Designing a minibinder against aminoglycoside 2'-N-acetyltransferase

The target is aminoglycoside 2'-N-acetyltransferase from Nocardiaceae.

Target sequence: MTEPRLETVATEDLSEHDAHQAEALVRAVFGSEFEPHDWVHALGGTHVLARLDGLVVAHAAAVPRLLVHDGKEIDGRYVEAVAVDSDRRGTGLGRIVLDRLEAVIEDEGALGVLNSLPGAIGFWEGRGWVRWRGLLGVVGNGEDPRPPADGENVMVFRPPSSIDVEGTLCVNNRVGPRW

Starting binder sequence: MFYFAKIIRVGGLTIYVFETEDSPYYLVVVYNPKDDKEEELEEFKEMLKEEGIKAEIRESNNYFLIRIAKPR

Predicted complex (target, then binder):
């Protein structure tokens, strides 16, 4: 059995060919739920790609996001575009890709964040992600009242003791879902 | 390693700017959700040229990935 080959690469170093394959994989895995911003939101940070026989069969990205917690700015890494080829689910590809991505986030000293599908919360909890229980919001340019959060299942990766998951967590704005 | 610097909206374009202290470049993602588009990208490219800003541009269906040299 050929072992999958992992590559960790910044968006700026991702070839057009690899970007096309990764986007196609994400589109295929997300199916009818795919929106164009799902791939765009995965750009600007670090990608982990898994390959078998020269084909990208799994992907995840960690994208820089500005977080504010208890009035303090925190360097965030938002997990986006997690996809495993449907024909290869249950073979450990997701685990391998996420192990590497989570290591990258930790090595950067950043707080990992994501918004989980309801059915995946247990999966993420098993990896050390903890549900945010306090208020969620968006860092506006001044006066924006805290709009209702669109992140029903925001989770943070192995939060240090300085992070209170019962407190308030805000993320920088963007087009489409903020979380 | 990059971090988020800012978001800029110009016409129908959304521009995400990423930066790291170790790079002589900004990484810029220009998102255009409209398919009817190319005028705004052409205007953006022309503005970069007029300002003397060197940029490497990769185009995709719904976005452009741009490396823009930082001022010295």
């Amino acid at each position: 059995m050929t072992e999958p080959r992992l590559e960790t690469v910044a968006t700026e170093d991702l070839s057009e060919h690899d970007a096309h394959q990764a986007e196609a994989l994400v589109r295929a895995v997300f199916g009818s739920e795919f929106e164009p911003h799902d791939w765009v939101h995965a750009l600007g940070g670090t990608h982990v790609l898994a390959r078998l026989d020269g084909l990208v069969v799994a992907h995840a990205a960690a994208v820089p996001r500005l977080l504010v917690h208890d009035g303090k700015e925190i360097d965030g890494r938002y997990v986006e575009a997690v996809a495993v080829d449907s024909d290869r689910r249950g073979t450990g590809l997701g685990r391998i890709v996420l192990d590497r991505l989570e290591a990258v986030i930790e090595d950067e000293g950043a707080l990992g964040v994501l918004n989980s599908l309801p059915g995946a919360i247990g999966f993420w909890e098993g990896r050390g992600w903890v549900r945010w229980r306090g208020l969620l919001g968006v860092v506006g340019n001044g006066e924006d009242p805290r709009p209702p959060a669109d992140g029903e299942n925001v989770m943070v990766f192995r939060p240090p003791s300085s992070i209170d998951v019962e407190g308030t967590l805000c993320v920088n704005n963007r087009v489409g879902p903020r979380w | 390693m990059f971090y988020f610097a800012k978001i800029i909206r110009v016409g129908g374009l959304t521009i995400y700017v990423f930066e790291t202290e170790d790079s002589p470049y900004y990484l810029v993602v220009v998102y255009n959700p409209k398919d009817d588009k190319e005028e705004e990208l052409e205007e953006f490219k022309e503005m970069l040229k007029e300002e003397g800003i060197k940029a490497e541009i990769r185009e995709s269906n719904n976005y452009f990935l741009i490396r823009i040299a930082k001022p010295r």

All structures and outcomes here are computed predictions, plausible but unconfirmed by measurement.

1. What happens when the binder has proline in place of Tyr3 and leucine in place of Ser60? Result: The variant ranks far worse than the start, with no reliably modelled complex. The original residues only graze the target, Tyr3 at Pro64 and Asp75, and Ser60 at Glu23. Proline lacks a backbone amide hydrogen and may disrupt the binder's first strand, though its effect cannot be separated from leucine's.

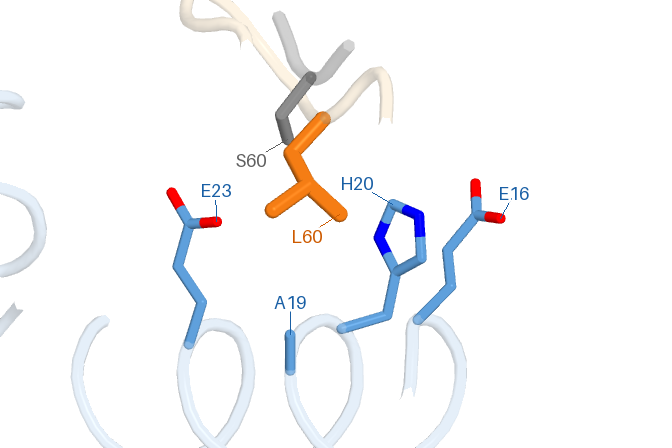
Leucine (orange) in place of Ser60 (gray), with target Glu16, Ala19, His20 and Glu23 in blue. Each close-up shows one of several predicted models, with close polar atoms joined by dashes; a bond that most other predictions lack is treated as absent in the text.

2. How does the binder fare with lysine in place of Met1, tryptophan in place of Tyr31, valine in place of Leu65 and tyrosine in place of Arg67? Result: The set is computed to be strongly unfavorable, and the binder's placement becomes uncertain. Removing Arg67 sacrifices a salt bridge to target Glu12, while tryptophan may crowd target His37 and Val40. Packing by Met1 on target Arg77 and Glu108, and by Leu65 on target Thr11, could also suffer.

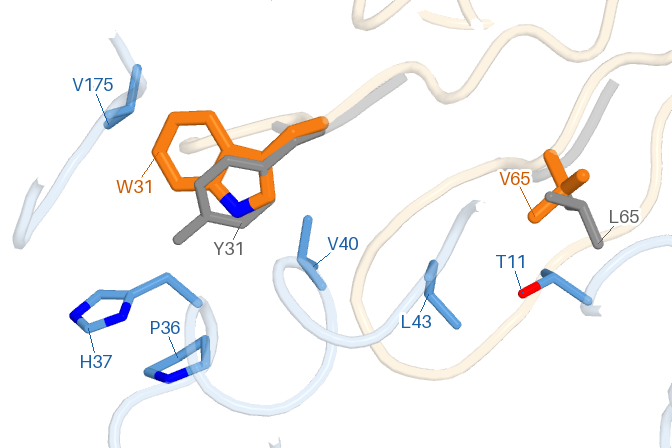
Tryptophan in place of Tyr31 and valine in place of Leu65, overlaid on the earlier pose, with target Thr11, His37 and Val40.

3. What does glutamate in place of Asn62 do in a binder loop? Result: It ranks far worse, leaving no dependable picture of the complex. Asn62 only brushes target Pro36, so lost contacts explain little. Repulsion from nearby target Glu23 is a possible cause.

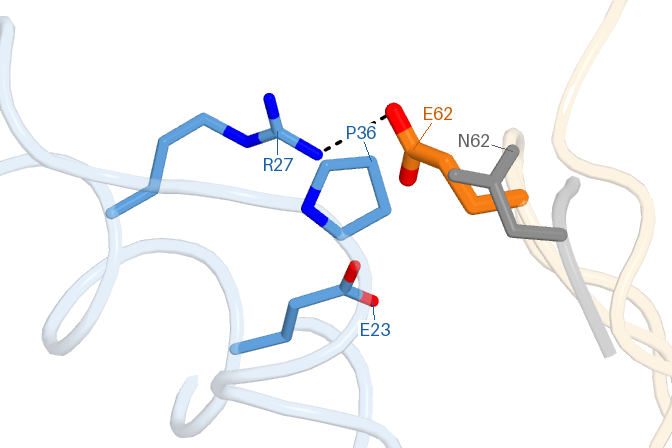
Glutamate in place of Asn62, with target Glu23, Arg27 and Pro36.

4. Does phenylalanine in place of Tyr31, on the binder's third strand, make a difference? Result: The ranking hardly moves, so tyrosine stays. The ring still rests on target Val40 but leaves His37, and binder Arg58 stops packing against target Glu16. The hydroxyl appears dispensable.

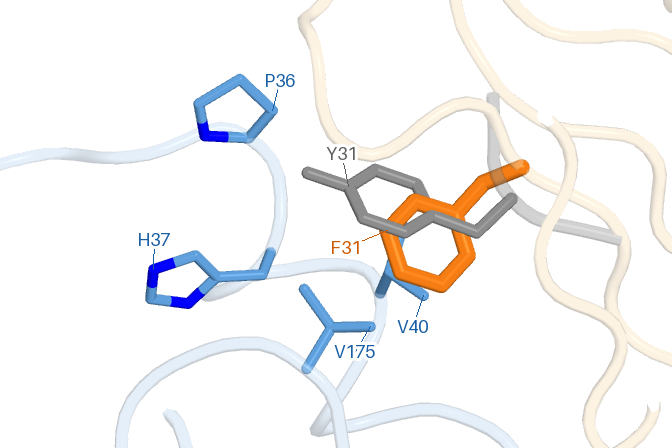
Phenylalanine in place of Tyr31, with target His37 and Val40.

5. What about lysine in place of Tyr3, on the binder's first strand? Result: This is computed to be favorable and becomes the best design so far. Where tyrosine only skims target Asp75, lysine packs against it and forms a salt bridge, the likely source of the gain. Binder Phe4 also picks up target Arg65, and binder Tyr31 reaches target Val175.

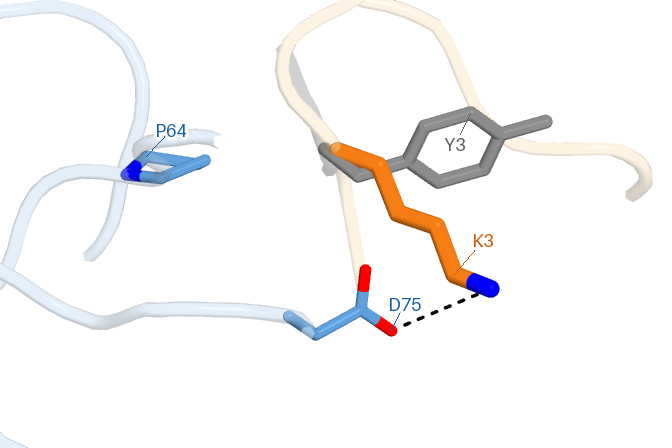
Lysine in place of Tyr3, with target Pro64 and Asp75.

6. What follows from giving this binder arginine in place of Phe2, isoleucine in place of Phe4, phenylalanine in place of Ile7 and tyrosine in place of Asn62? Result: The variant ranks better, and all four substitutions carry forward. Arg2 keeps the backbone hydrogen bond to target Arg77 and turns simple packing on Glu12 into a salt bridge. It also hydrogen-bonds to the target's Gly44 backbone and lies against Pro64. The larger Phe7 covers target Asn173, Arg174 and Val175, a loop isoleucine scarcely reaches. Tyr62 hydrogen-bonds to target Glu23 and packs against it, Pro36 and Val40. On the other hand, Ile4 gives up phenylalanine's contacts with target Pro64, Arg65 and Asn172, and binder Tyr31 leaves target Val175. The gains seem to outweigh the losses, but no single substitution can be credited.

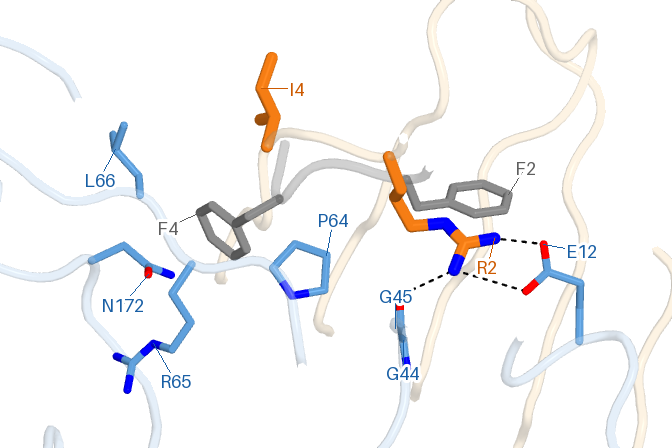
Arginine in place of Phe2 and isoleucine in place of Phe4, with target Glu12, Gly44, Pro64 and Arg65.

7. What is the effect of glycine in place of Tyr16, on the binder's second strand? Result: It ranks far worse than the best design so far. Tyrosine lies against target Val40 and Arg174 and hydrogen-bonds to the Val175 backbone, whereas glycine makes no lasting contact. Binder Phe7 loses target Asn173 and Val175, and binder Met1 loses target Glu108, although binder Ala5 gains target Pro64. Tyr16 probably anchors this region, and flexible glycine may also weaken the strand.

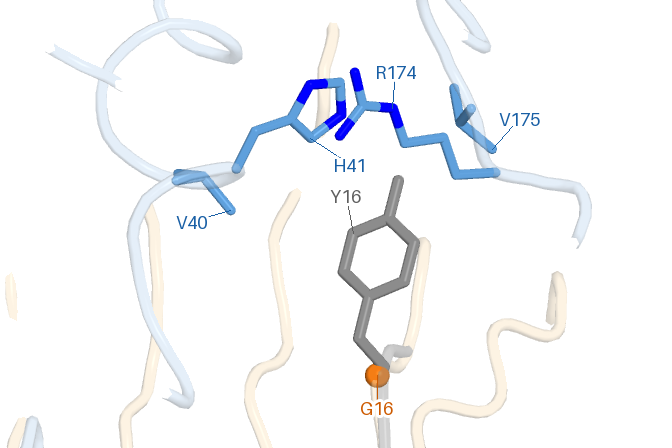
Glycine in place of Tyr16, with target Val40, Arg174 and Val175.

8. How do asparagine in place of Lys3 and alanine in place of Tyr16 affect the binder? Result: The pair is computed to be highly unfavorable. Lys3 only grazes target Asp75 in the best design so far, as does Asn3 here. Ala16 loses all of tyrosine's contacts, binder Phe7 again slips off target Asn173 and Val175, and binder Arg2 loses its backbone bond to target Arg77. Alanine suits strands better than glycine, so the missing tyrosine side chain looks like the shared problem, though Asn3 may contribute.

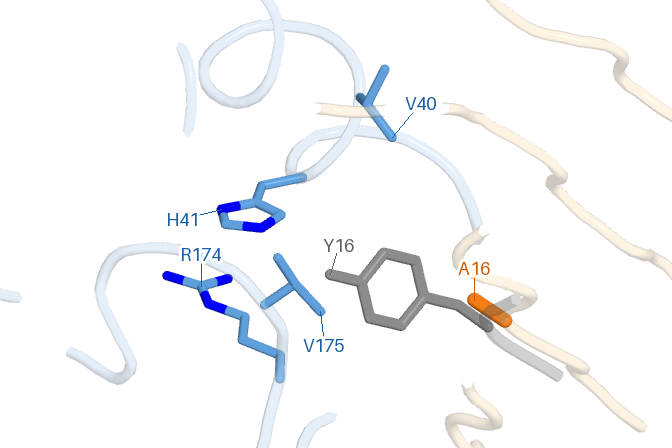
Alanine in place of Tyr16, with target Val40, Arg174 and Val175.

9. What if the binder takes tyrosine in place of Met1, leucine in place of Phe7, glutamate in place of Tyr16 and asparagine in place of Arg58? Result: The ranking is far worse, and no trustworthy arrangement emerges. The rings of Phe7 and Tyr16 no longer face target Arg174 and Val175. Also gone are the side chains that pack against target Glu108 and hydrogen-bond to the target's Leu14 backbone. Losing Tyr16 may be enough to explain the drop.

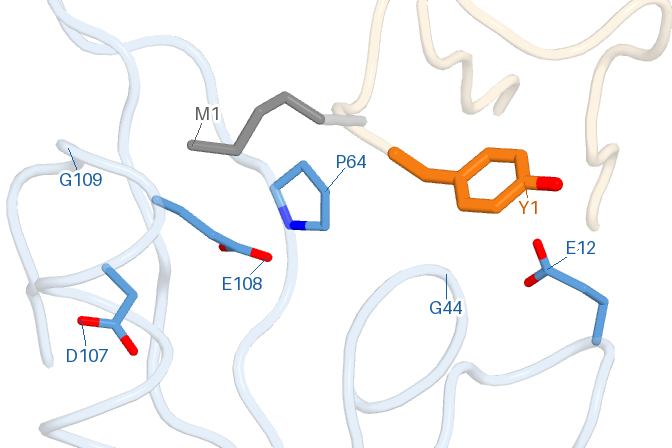
Tyrosine in place of Met1, overlaid on the earlier pose, with target Glu12, Pro64 and Glu108.

10. Where does a binder with arginine in place of Thr14 and asparagine in place of Arg58 stand? Result: It ranks much worse. Thr14, on the second strand, packs against target Val175, while arginine finds no stable partner. On the fourth strand, Asn58 seems too short to reach the target's Leu14 backbone and only brushes Glu16. Either loss could be responsible.

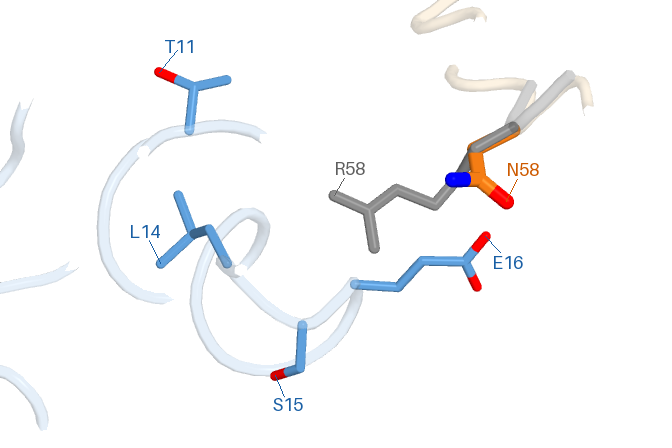
Asparagine in place of Arg58, with target Leu14 and Glu16.

11. What comes of histidine in place of Arg2 and serine in place of Arg58 in the binder? Result: Together they are computed to be strongly unfavorable. His2 hydrogen-bonds to target Glu12 and Gly44 but lacks the salt bridge and the backbone bond to target Arg77. Ser58 trades the bond to target Leu14 for one to Glu16. Binder Phe18 and Leu27 lose target Val63 and Gly44, respectively, while binder Arg67 gains bonds to the target backbone at Glu12 and Leu14. These new hydrogen bonds apparently cannot replace the arginines' charge and reach.

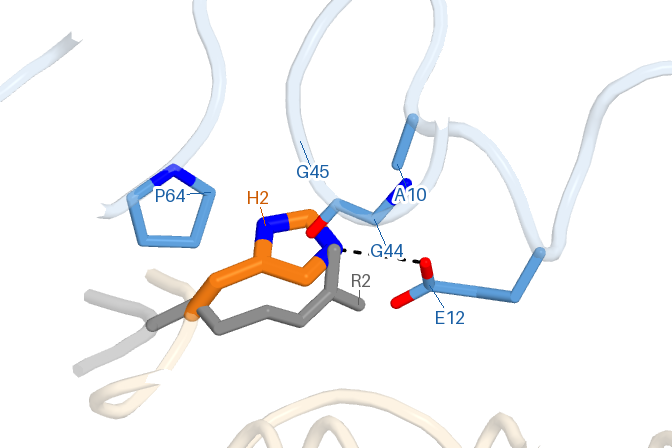
Histidine in place of Arg2, with target Glu12, Gly44 and Pro64.

12. How does the binder respond to histidine in place of Tyr31? Result: It ranks better, making this the best design so far. At this stage tyrosine packs only against target Val40, whereas histidine meets both Val40 and His37. Since phenylalanine is neutral in an earlier design, a smaller, polar ring may be what suits this spot.

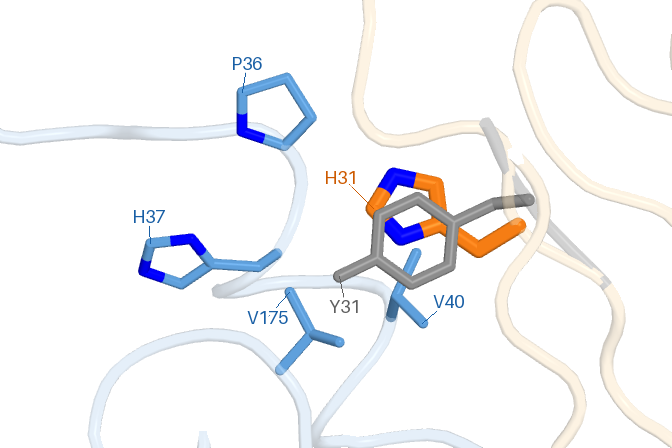
Histidine in place of Tyr31, with target His37 and Val40.

13. What changes with alanine in place of Lys6 and tyrosine in place of Ser60 in the binder? Result: The pair is computed to be favorable, and both are kept. Position 6 has no lasting target contact either way. Tyr60 reaches from its loop to target Glu16 and Ala19, which serine does not, while binder Arg58 leaves Glu16. Binder Ile4 gains target Pro64 and Leu66, and binder Phe18 gains target Leu43. The added packing plausibly helps, but Ala6 could matter too.

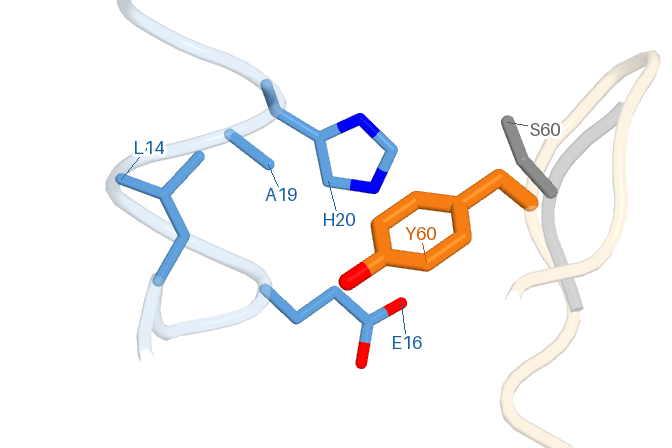
Tyrosine in place of Ser60, with target Glu16 and Ala19.

14. What does isoleucine in place of Leu65 do on the binder's fifth strand? Result: It is computed to be roughly neutral, so leucine remains. These similarly sized hydrophobic side chains both sit against target Thr11. Binder Phe18 loses target Leu43 at no evident cost.

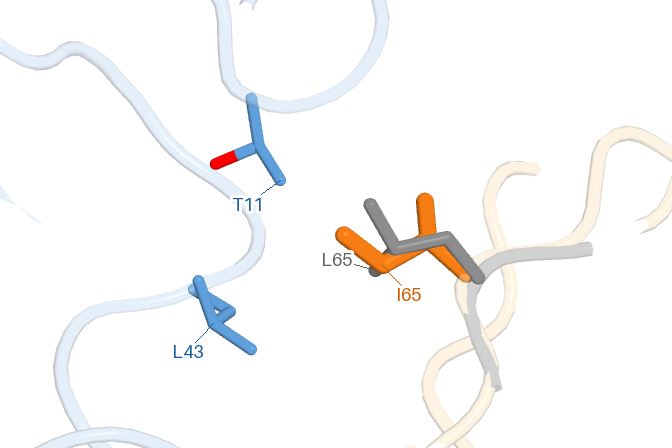
Isoleucine in place of Leu65, with target Thr11 and Leu43.

15. How does the binder do with glutamate in place of Arg9 and glutamate in place of Asp35? Result: It ranks about the same, and neither is adopted. Position 9, on the first strand, packs against target Val175 with either charge, probably through its side-chain carbons. Loop position 35 makes no steady contact in either form. Binder Ile4 loses target Pro64 and Leu66.

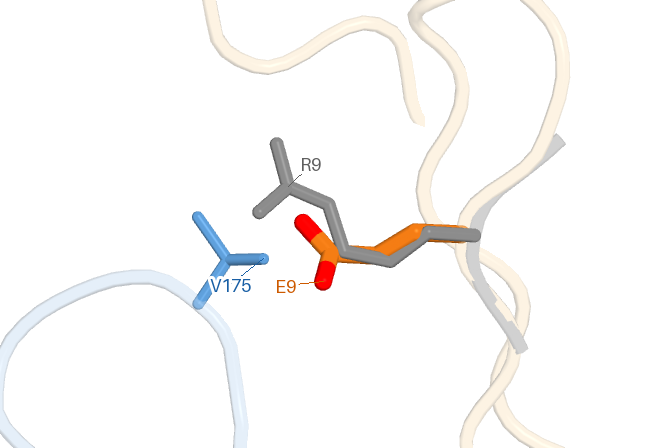
Glutamate in place of Arg9, with target Val175.

16. What about a binder with glycine in place of Met1 and glutamate in place of Arg9? Result: The ranking is essentially unchanged, and the best design so far stands. Glu9 again preserves the packing on target Val175. Methionine and glycine both merely graze target Arg77, suggesting that this terminal side chain adds little.

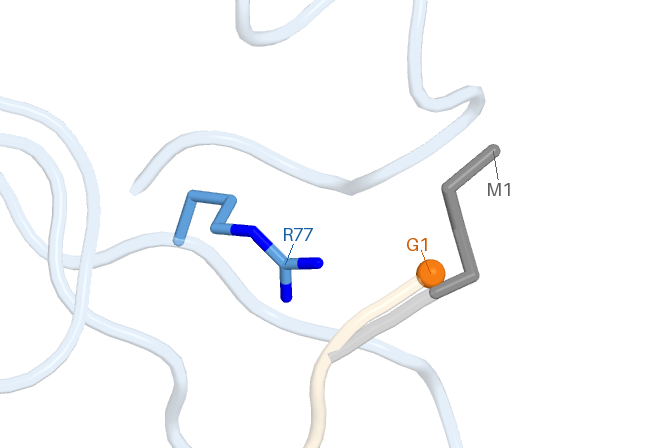
Glycine in place of Met1, with target Arg77.

The best design overall is variant 13, which also carries the substitutions of variants 5, 6 and 12. It ranks far better than the start, and its interface is predicted with confidence.

Final binder sequence: MRKIAAFIRVGGLTIYVFETEDSPYYLVVVHNPKDDKEEELEEFKEMLKEEGIKAEIREYNYYFLIRIAKPR

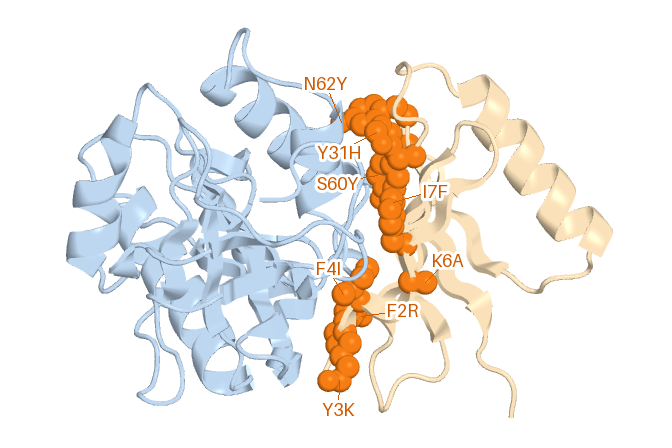
The final complex, with the target pale blue, the binder pale orange and side chains that differ from the start as orange spheres.

The predictions favor aromatic binder residues against the target loop from Asn173 to Val175. Tyr16, with its packing and hydrogen bond, has the clearest support, and Phe7 and the compact Thr14 share that patch. Hydrophobic binder residues Phe18, Leu27 and Val29 cover the target around Leu43 and Gly44, while the small polar ring of binder His31 suits target His37 and Val40.

They also favor long, positive binder side chains: Arg2 at target Glu12, Lys3 at target Asp75, and Arg58 at the target backbone around Leu14. The binder's loop residues Tyr60, Tyr62 and Tyr63 extend the interface to target Ala19, Glu23 and Trp39, respectively. Support for Arg2, Phe7, Thr14, Arg58, Tyr60 and Tyr62 comes from combined substitutions, and that for Tyr63 and the hydrophobic patch from contacts alone.

The predictions argue against removing binder Tyr16 or placing glutamate at position 62 and, less certainly, against shortening Arg2 or Arg58 or putting proline in the first strand. Glycine at binder position 1, glutamate at 9 and isoleucine at 65 appear tolerated but bring no computed gain.